The target was NapD from Halieaceae, a chaperone of the family that assists maturation of periplasmic nitrate reductase.

Target sequence: MRLTRRALLRGDTAGGGVHISSLVVHCRPELIATIIPAIEALPDASVPEHSEAGKLVVLLETANEGAVMERISALEALSGVISVALVYHQIDDETETELETGSHE

Starting binder, a 72-residue minibinder: DLKELLEALFERILRAAKEGNPPKALALFPALMELYMEEIEGGEDEEEIEELYEEEFEQMEELIEELKKKKQ

Predicted complex (target, then binder):
């Protein structure tokens, strides 16, 4: 099975399209202990790695692109978050998975 | 520090690729590159950082290219 655990938990009817995104979040270092749990409280988000300097790697596994934008907005609204950068987005299934890297300018 | 983050992320990407989770490896690699570029731009030790990770990035790029080819 190639579905993520989040897609399975949603009992998703959308036919297996899962949006996988990675974000780099820069936040105030003294607020990391508050910000990480707030991110992980989101149903589709995890923080696999972070630095004590306030750089967080966030992985999103969402049902659609709109959810990605909502998560970005929610992260930007967190107190202490300086910036949120979407650095990768791919649909993992039969739709379009050809968000190729910037190799084609 | 950011060097520790880069090393941890590098190991996580390699593990995801080896354990058959290519979508996660492909998602985490651009985050690694973004953070790496920030380290270079933010410091005067850019040559030192490039030398420390040169072989690791070569291994990573080869692995990521193989994963992308399988997704065709």
């Amino acid at each position: 099975m190639r579905l993520t655990r989040r897609a399975l938990l949603r009992g998703d009817t959308a036919g297996g399209g899962v949006h996988i995104s990675s974000l780099v979040v820069h936040c105030r270092p003294e607020l990391i202990a508050t910000i990480i749990p707030a991110i992980e409280a989101l149903p589709d988000a995890s923080v696999p790695e972070h630095s004590e300097a306030g750089k967080l790697v966030v992985l999103l596994e969402t049902a659609n692109e709109g959810a990605v934008m909502e998560r970005i907005s929610a992260l930007e609204a967190l107190s202490g978050v300086i910036s949120v950068a979407l650095v990768y987005h791919q649909i993992d299934d039969e739709t379009e998975t050809e968000l190729e890297t910037g190799s084609h300018e | 520090d950011l060097k520790e983050l880069l090393e941890a992320l590098f190991e996580r990407i390699l593990r995801a690729a080896k354990e058959g989770n290519p979508p996660k490896a492909l998602a985490l690699f651009p985050a690694l590159m973004e953070l790496y570029m920030e380290e270079i731009e933010g410091g005067e030790d850019e040559e030192e950082i490039e030398e420390l990770y040169e072989e690791e990035f070569e291994q990573m790029e080869e692995l990521i290219e193989e994963l992308k080819k399988k997704k065709q």

The site lay mostly on the target's β-strands, where hydrophobic Ile20, Val24, Val57, Leu59, Val87 and Tyr88 sat among polar residues such as Ser22, Glu49 and Lys55. The binder met this surface mainly with the first two of its three helices. All structures and outcomes below came from model predictions, and none was measured in an experiment.

## Trial 1

Leu5→Gln/Leu35→Tyr/Lys71→Ser gave a far poorer predicted binder than the start. Binder Leu5 had packed against target Glu49, His50 and Ser51, and Leu35 against target Val24 and Lys55, while Lys71 only grazed target Gln90. The variant could not be placed reliably. Altering both interface leucines was the likely cause, though the changes could not be separated.

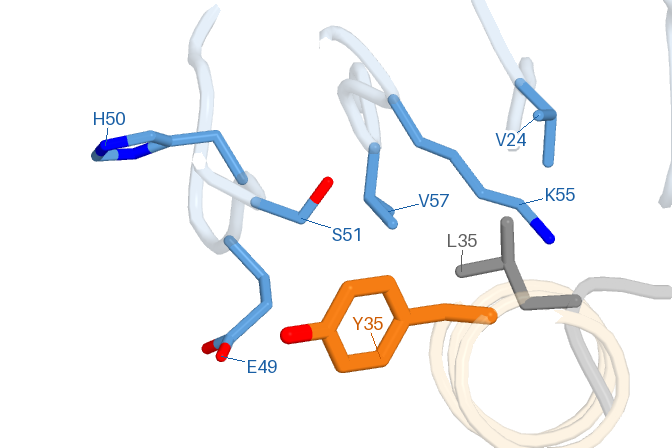
Leu35→Tyr near target Val24, Lys55 and Val57, with the old side chain gray, the new one orange and target residues blue. These views use one predicted model apiece and draw its polar contacts as dashes; some don't hold up in repeat predictions, and the text doesn't count them.

## Trial 2

With Arg12→Tyr/Leu35→Gln/Glu38→Thr, the predicted effect was strongly negative, and no dependable binding mode emerged. Binder Arg12 had lain against target Pro48 and Glu49, hydrogen-bonding to the former's backbone and forming a salt bridge with the latter. Binder Glu38 had paired with target Lys55. Neither replacement carried a charge, and glutamine made position 35 polar beside target Val24, so several losses probably added up.

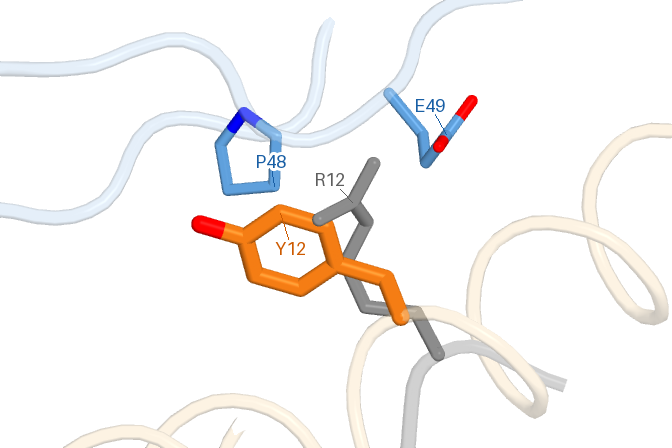
Arg12→Tyr beside target Pro48 and Glu49.

## Trial 3

Asp1→Ser/Lys24→Arg/Glu34→Gln/Glu56→Arg raised predicted affinity and became the best design so far. Binder Ser1 made a backbone hydrogen bond to target Glu52, where aspartate had only brushed Ser51. Arg24 kept lysine's packing on target Leu59 and added a salt bridge to Glu61. Gln34 still lay on target Val24 and Val87, now without a charge, and Arg56 had no lasting contact.

Binder Leu28 also reached target Leu59, and binder Glu38 gained a hydrogen bond to target His26. A better match of charges may have helped, but no single change could take the credit.

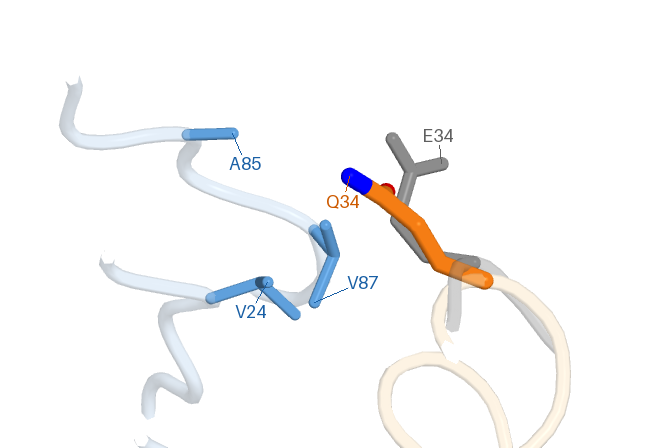
Glu34→Gln beside target Val24, Ala85 and Val87.

## Trial 4

Predicted affinity was lower after Ser1→Asp/Leu9→Glu/Glu38→Gln. Binder Asp1 lost the bond to target Glu52, and Glu9 gave up leucine's packing on target Glu49 and Val57. Gln38 kept only a hydrogen bond to target Lys55. The binder shifted, and its Leu5 left the target too. An acid at position 9 was plausibly a poor neighbor for both a valine and another acid.

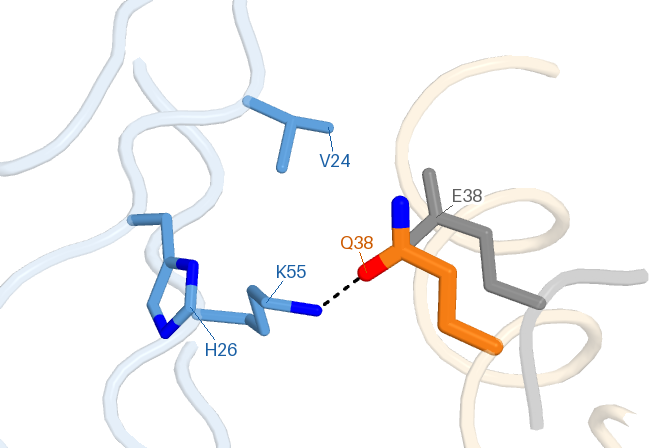
Glu38→Gln near target Val24, His26 and Lys55.

## Trial 5

Lys69→Ala left predicted affinity essentially unchanged and was not kept. Neither side chain at this position in the binder's third helix had a persistent contact with the target.

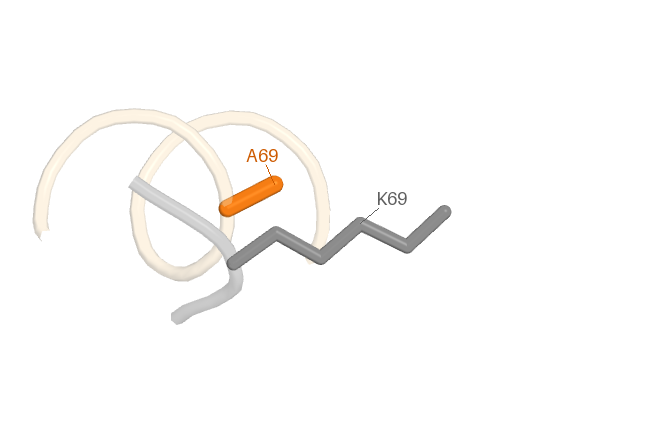
Lys69→Ala, with no target residue close enough to draw.

## Trial 6

Ala27→Lys/Ala31→Ile/Glu38→Arg/Glu39→Asp made a much poorer predicted binder, with no reliable placement. Binder Ala27 had nestled against target Ile20 and Tyr88, with a backbone hydrogen bond to Ser22, and Ala31 had touched target Val57. Larger side chains may have crowded this close approach, while Arg38 would have put a positive charge by target Lys55. Binder Glu39 had made no steady contact.

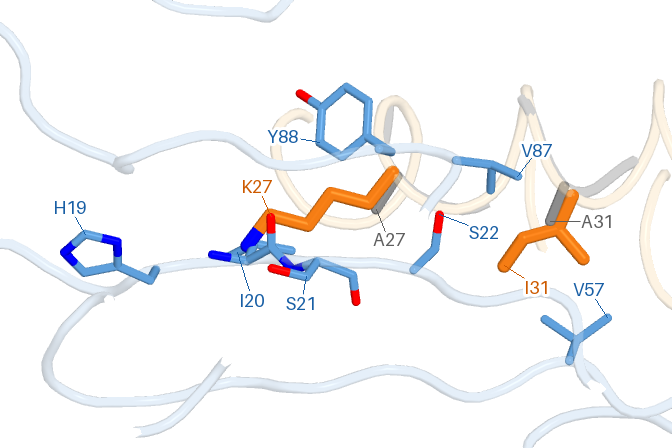
Ala27→Lys and Ala31→Ile laid onto the earlier design's pose, near target Ile20, Ser22, Val57 and Tyr88.

## Trial 7

The predicted effect of Lys71→Met was positive, and the change was carried forward. In the best design so far, binder Lys71 had formed a salt bridge with target Asp92, whereas methionine only grazed Gln90. The contacts did not explain the gain, although it suggested that this salt bridge was dispensable.

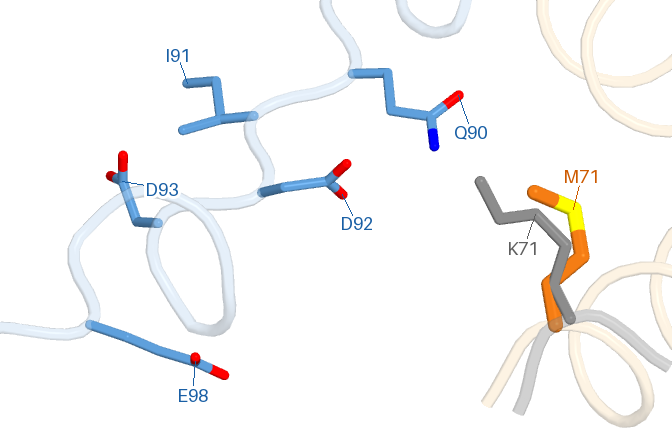
Lys71→Met near target Gln90, Ile91 and Asp92.

## Trial 8

Leu2→Tyr/Pro30→Ala/Leu35→Ala/Glu38→Met lowered predicted affinity. Binder Tyr2 lost a faint contact with target Lys55, while Ala30 still packed on target Val87 and Tyr88. Ala35 no longer reached target Val24 and Lys55. Met38 covered those residues instead, but without glutamate's bonds to target His26 and Lys55, and the binder moved. Its packing apparently did not make up for what was lost.

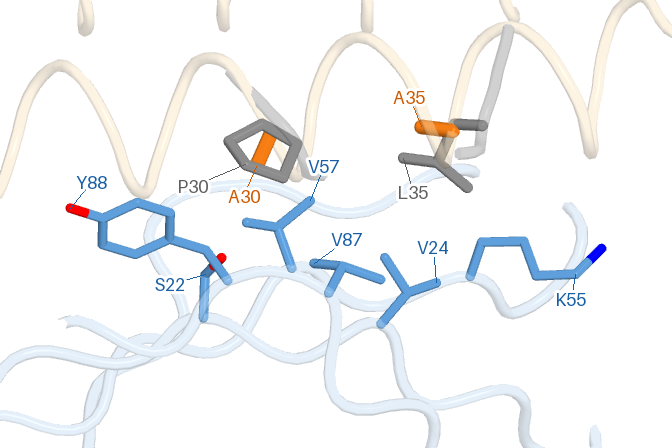
Pro30→Ala and Leu35→Ala near target Val24, Lys55, Val87 and Tyr88.

## Trial 9

Pro23→Arg had a roughly neutral predicted effect and was set aside. Binder Pro23 had packed on target Ile20, whereas arginine hydrogen-bonded to the backbone of target Val18. Binder Leu26 also lost touch with target Tyr88, so the new bond may simply have offset the lost packing.

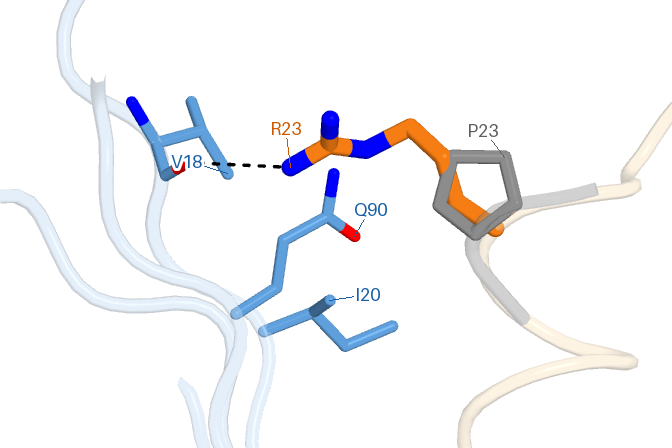
Pro23→Arg near target Val18, Ile20 and Gln90.

## Trial 10

Glu7→Asp/Pro23→Arg/Leu26→Ile produced a better predicted binder, which became the best design so far. Binder Arg23 again bonded to the backbone of target Val18, and this time also formed a salt bridge with Asp92. Ile26 held the contact with target Tyr88, while position 7 stayed off the interface. Since Arg23 alone had been neutral, the gain seemed to need at least one companion change, perhaps Ile26 preserving the packing.

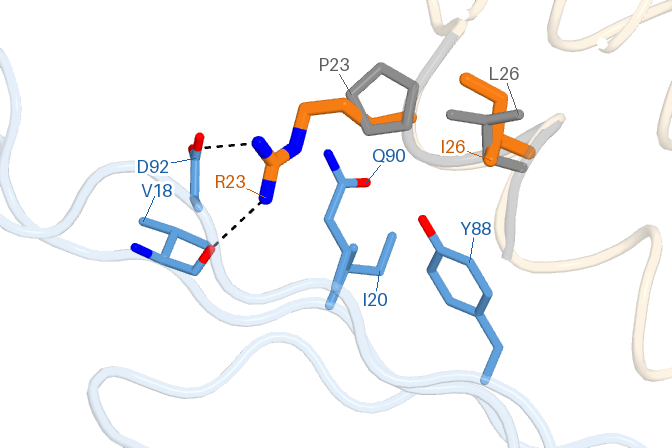
Pro23→Arg and Leu26→Ile near target Val18, Tyr88 and Asp92.

## Trial 11

Predicted affinity hardly moved with Glu4→Ala/Ala31→Val/Glu41→Ala, and the changes were dropped. Binder Ala4 removed a like-charge pairing with target Glu52, and Val31 touched target Val87 as well as Val57. However, binder Pro30 lost target Val87, and Gln34 lost both Val24 and Val87. The valine seemed to redistribute packing rather than add to it. Position 41 stayed clear of the target.

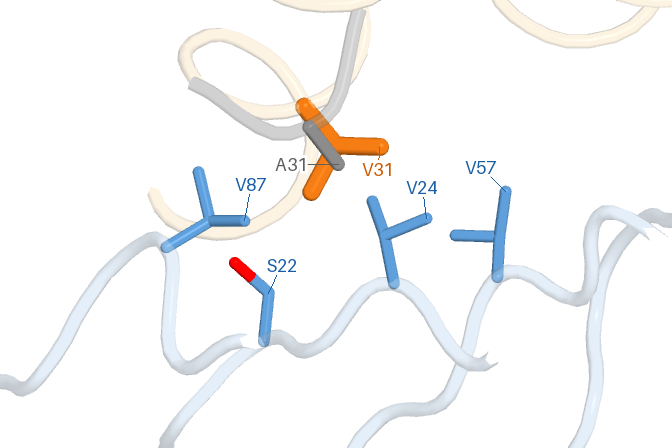
Ala31→Val among target Ser22, Val24, Val57 and Val87.

## Trial 12

For Arg23→Ile/Ile26→Phe/Leu28→Gln, the predicted effect was negative. Binder Ile23 packed on target Ile20, Gln90 and Asp92 but could not make arginine's polar bonds. Phe26 stayed on target Tyr88, and Gln28 touched target Pro48 as well as Leu59. The binder slid, picking up contacts elsewhere while its Leu5 came away from target Glu49, His50 and Ser51. As in trial 4, the new contacts apparently did not repay the lost ones.

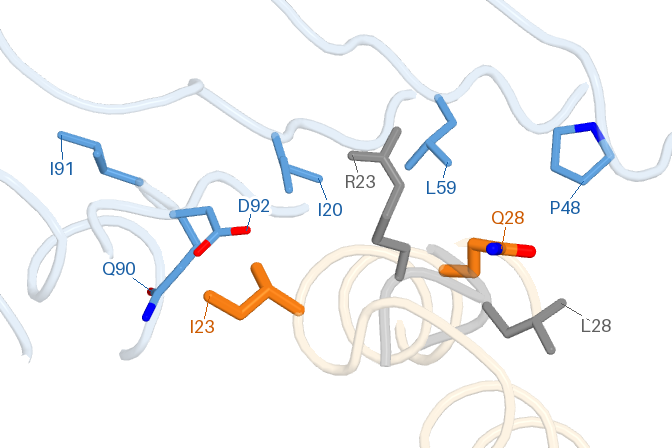
Arg23→Ile and Leu28→Gln, with the old binder laid onto the new pose, near target Ile20, Pro48, Leu59 and Asp92.

## Trial 13

Glu62→Ala made no appreciable difference to predicted affinity and was not retained. This position in the binder's third helix had no steady contact with the target before or after.

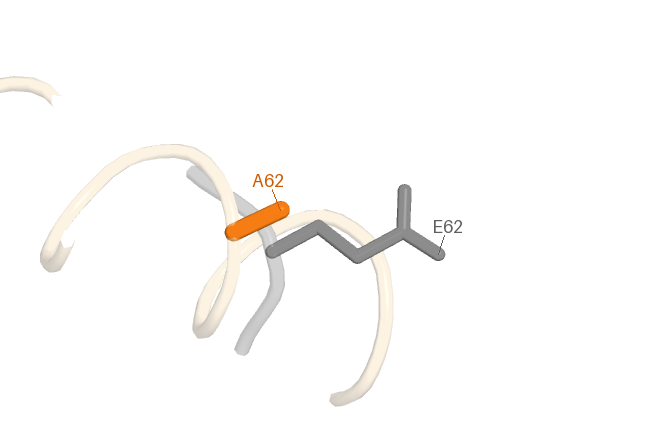
Glu62→Ala, with no target residue within drawing range.

## Trial 14

Leu5→Tyr sharply reduced predicted affinity. Binder Tyr5 kept none of leucine's packing on target Glu49, His50 and Ser51. Binder Ala8 and Leu9 also lost their hold, although Leu28 and Leu32 found contacts with target Pro48 and Glu49. As a lone change, this tied the loss to position 5. Leucine's particular fit probably seated the first helix, something neither the ring here nor glutamine in trial 1 seemed to reproduce.

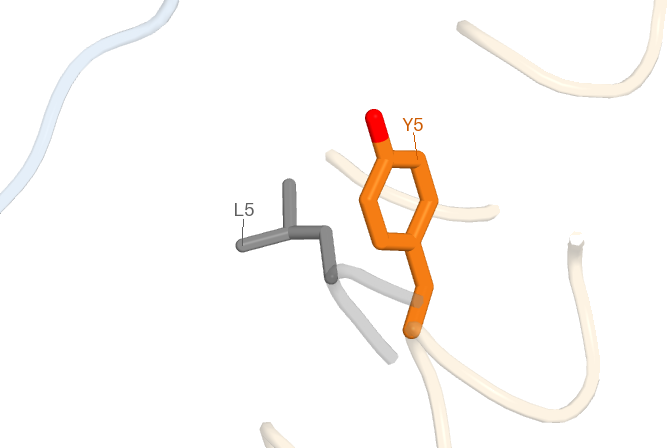
Leu5→Tyr, with the old binder laid onto the new pose and no target residue near enough to draw.

## Trial 15

Ser1→Asn/Arg23→Tyr/Ala27→Tyr was a far poorer predicted binder. Binder Asn1 traded the bond to target Glu52 for a glancing contact with Ser51, and Tyr23 lost arginine's links to target Val18 and Asp92. Tyr27 kept alanine's contacts with target Ile20, Ser22 and Tyr88. Lost polar bonds and added bulk may both have mattered, but the contacts did not fully explain so large a drop.

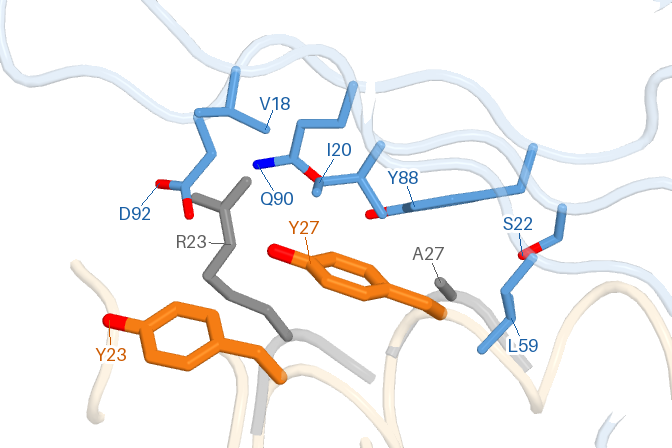
Ala27→Tyr and Arg23→Tyr near target Val18, Ile20, Ser22, Tyr88 and Asp92.

## Trial 16

Ser1→Gln/Leu9→Gln/Arg12→Leu/Ala31→Tyr had a strongly negative predicted effect, leaving the binder's placement uncertain. Binder Ser1 had bonded to target Glu52, and Leu9 and Ala31 had both packed on target Val57. The variant made one of these Val57 partners polar and the other bulky, while Leu12 could not supply arginine's bonds to target Pro48 and Glu49. Any of these could have contributed.

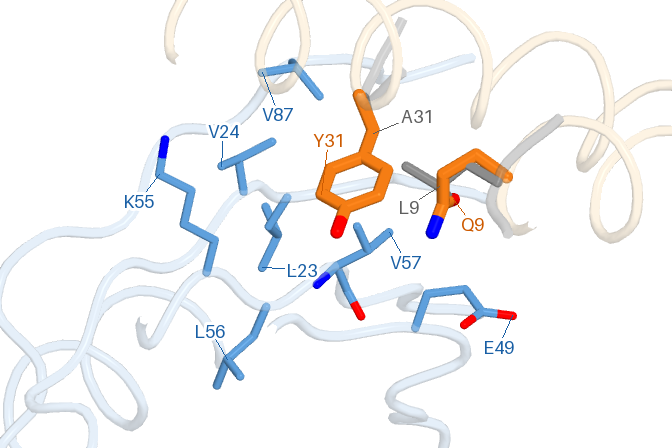
Ala31→Tyr and Leu9→Gln laid onto the earlier design's pose, near target Val24, Glu49, Val57 and Val87.

## Trial 17

Predicted affinity was higher with Leu2→Met/Glu46→Ser/Phe57→Leu, making this the best design so far. Binder Met2 packed against target Lys55, which leucine had only skimmed, although binder Glu38 lost its salt bridge to that lysine. Flexible methionine may have suited the lysine's hydrocarbon stem. Binder positions 46 and 57 had no steady target contact, but an indirect effect through the fold could not be excluded.

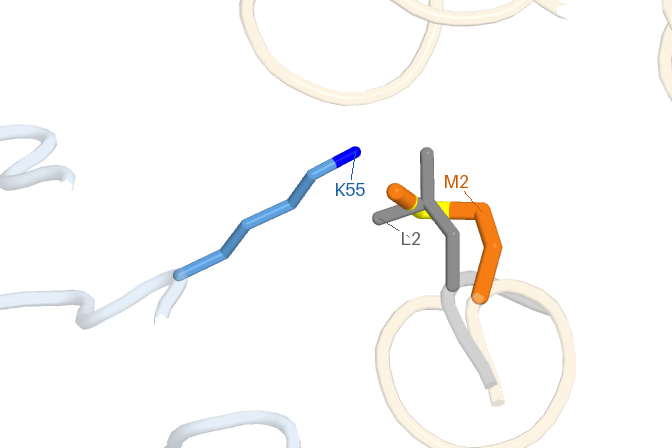
Leu2→Met beside target Lys55.

## Trial 18

Ala8→His/Arg12→Trp/Leu35→Tyr left predicted affinity much lower. Binder His8 added a hydrogen bond to target Glu49, while Trp12 packed on target Pro48 and Glu49 without arginine's hydrogen bond or salt bridge. Tyr35 spread over target Val24, His26, Lys55, Leu56 and Val57 and bonded to the backbones of Val25 and Leu56. The binder shifted, so these extra contacts may have come at the expense of the original fit.

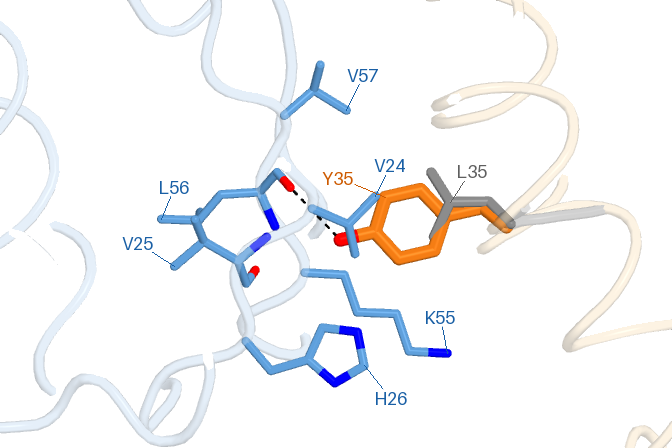
Leu35→Tyr, with the old binder laid onto the new pose, near target Val24, Val25, His26, Lys55 and Leu56.

## Trial 19

Pro30→Ala/Ala31→Val/Lys70→Ala gave about the same predicted affinity and was not adopted. Binder Ala30 kept target Tyr88 but lost Val87, while Val31 reached target Ser22, Val24 and Val87 as well as Val57. Binder Glu38 regained its salt bridge, but Met2, Arg23 and Gln34 lost their contacts with target Lys55, Val18 and Val24, respectively. Position 70 stayed off the interface. Gains and losses seemed to cancel, as in trial 11.

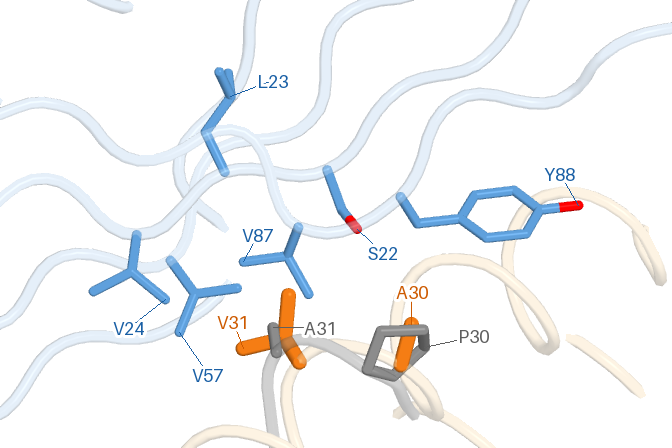
Ala31→Val and Pro30→Ala near target Ser22, Val24, Val57, Val87 and Tyr88.

## The final design

The overall best came from trial 17 and also carried the changes of trials 3, 7 and 10. It was a far better predicted binder than the start, with a confidently modelled interface.

Final sequence: SMKELLDALFERILRAAKEGNPRRAIALFPALMQLYMEEIEGGEDSEEIEELYEERLEQMEELIEELKKKMQ

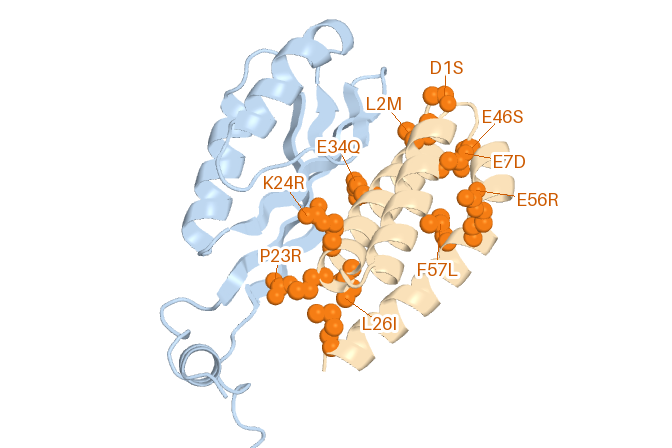
The final complex, with the target pale blue, the binder pale orange and side chains that differ from the start as orange spheres.

## What the predictions favored

On the binder's first helix, the predictions favored Leu5 against target Glu49, His50 and Ser51, Leu9 against Glu49 and Val57, and Arg12 bonding to Pro48 and Glu49. The evidence was clearest for Leu5, since the others were only changed in combination.

On the second helix, they favored a small Ala27 by target Ile20, Ser22 and Tyr88, and alanine or valine at position 31 over Val57. Binder Ile26, Leu28, Pro30 and Leu35 supplied hydrophobic packing on target Tyr88, Leu59, Val87 and Val24, respectively, with alanine apparently tolerated at position 30. Around this core, the better designs placed Arg23 by target Val18, Arg24 by Glu61, neutral Gln34 over Val24 and Val87, Glu38 by His26, and Met2 against Lys55. In the third helix, Met71 was preferred to lysine for unclear reasons, while alanine at 62 or 69 offered nothing.

The predictions argued against tyrosine at binder position 5 and, less directly, against polar residues at 9, large ones at 27 or 31, and replacing Arg12, Leu35 or Glu38. Extra contacts were no guide by themselves, since every variant that pulled Leu5 off the target was a poorer predicted binder, whatever it gained elsewhere.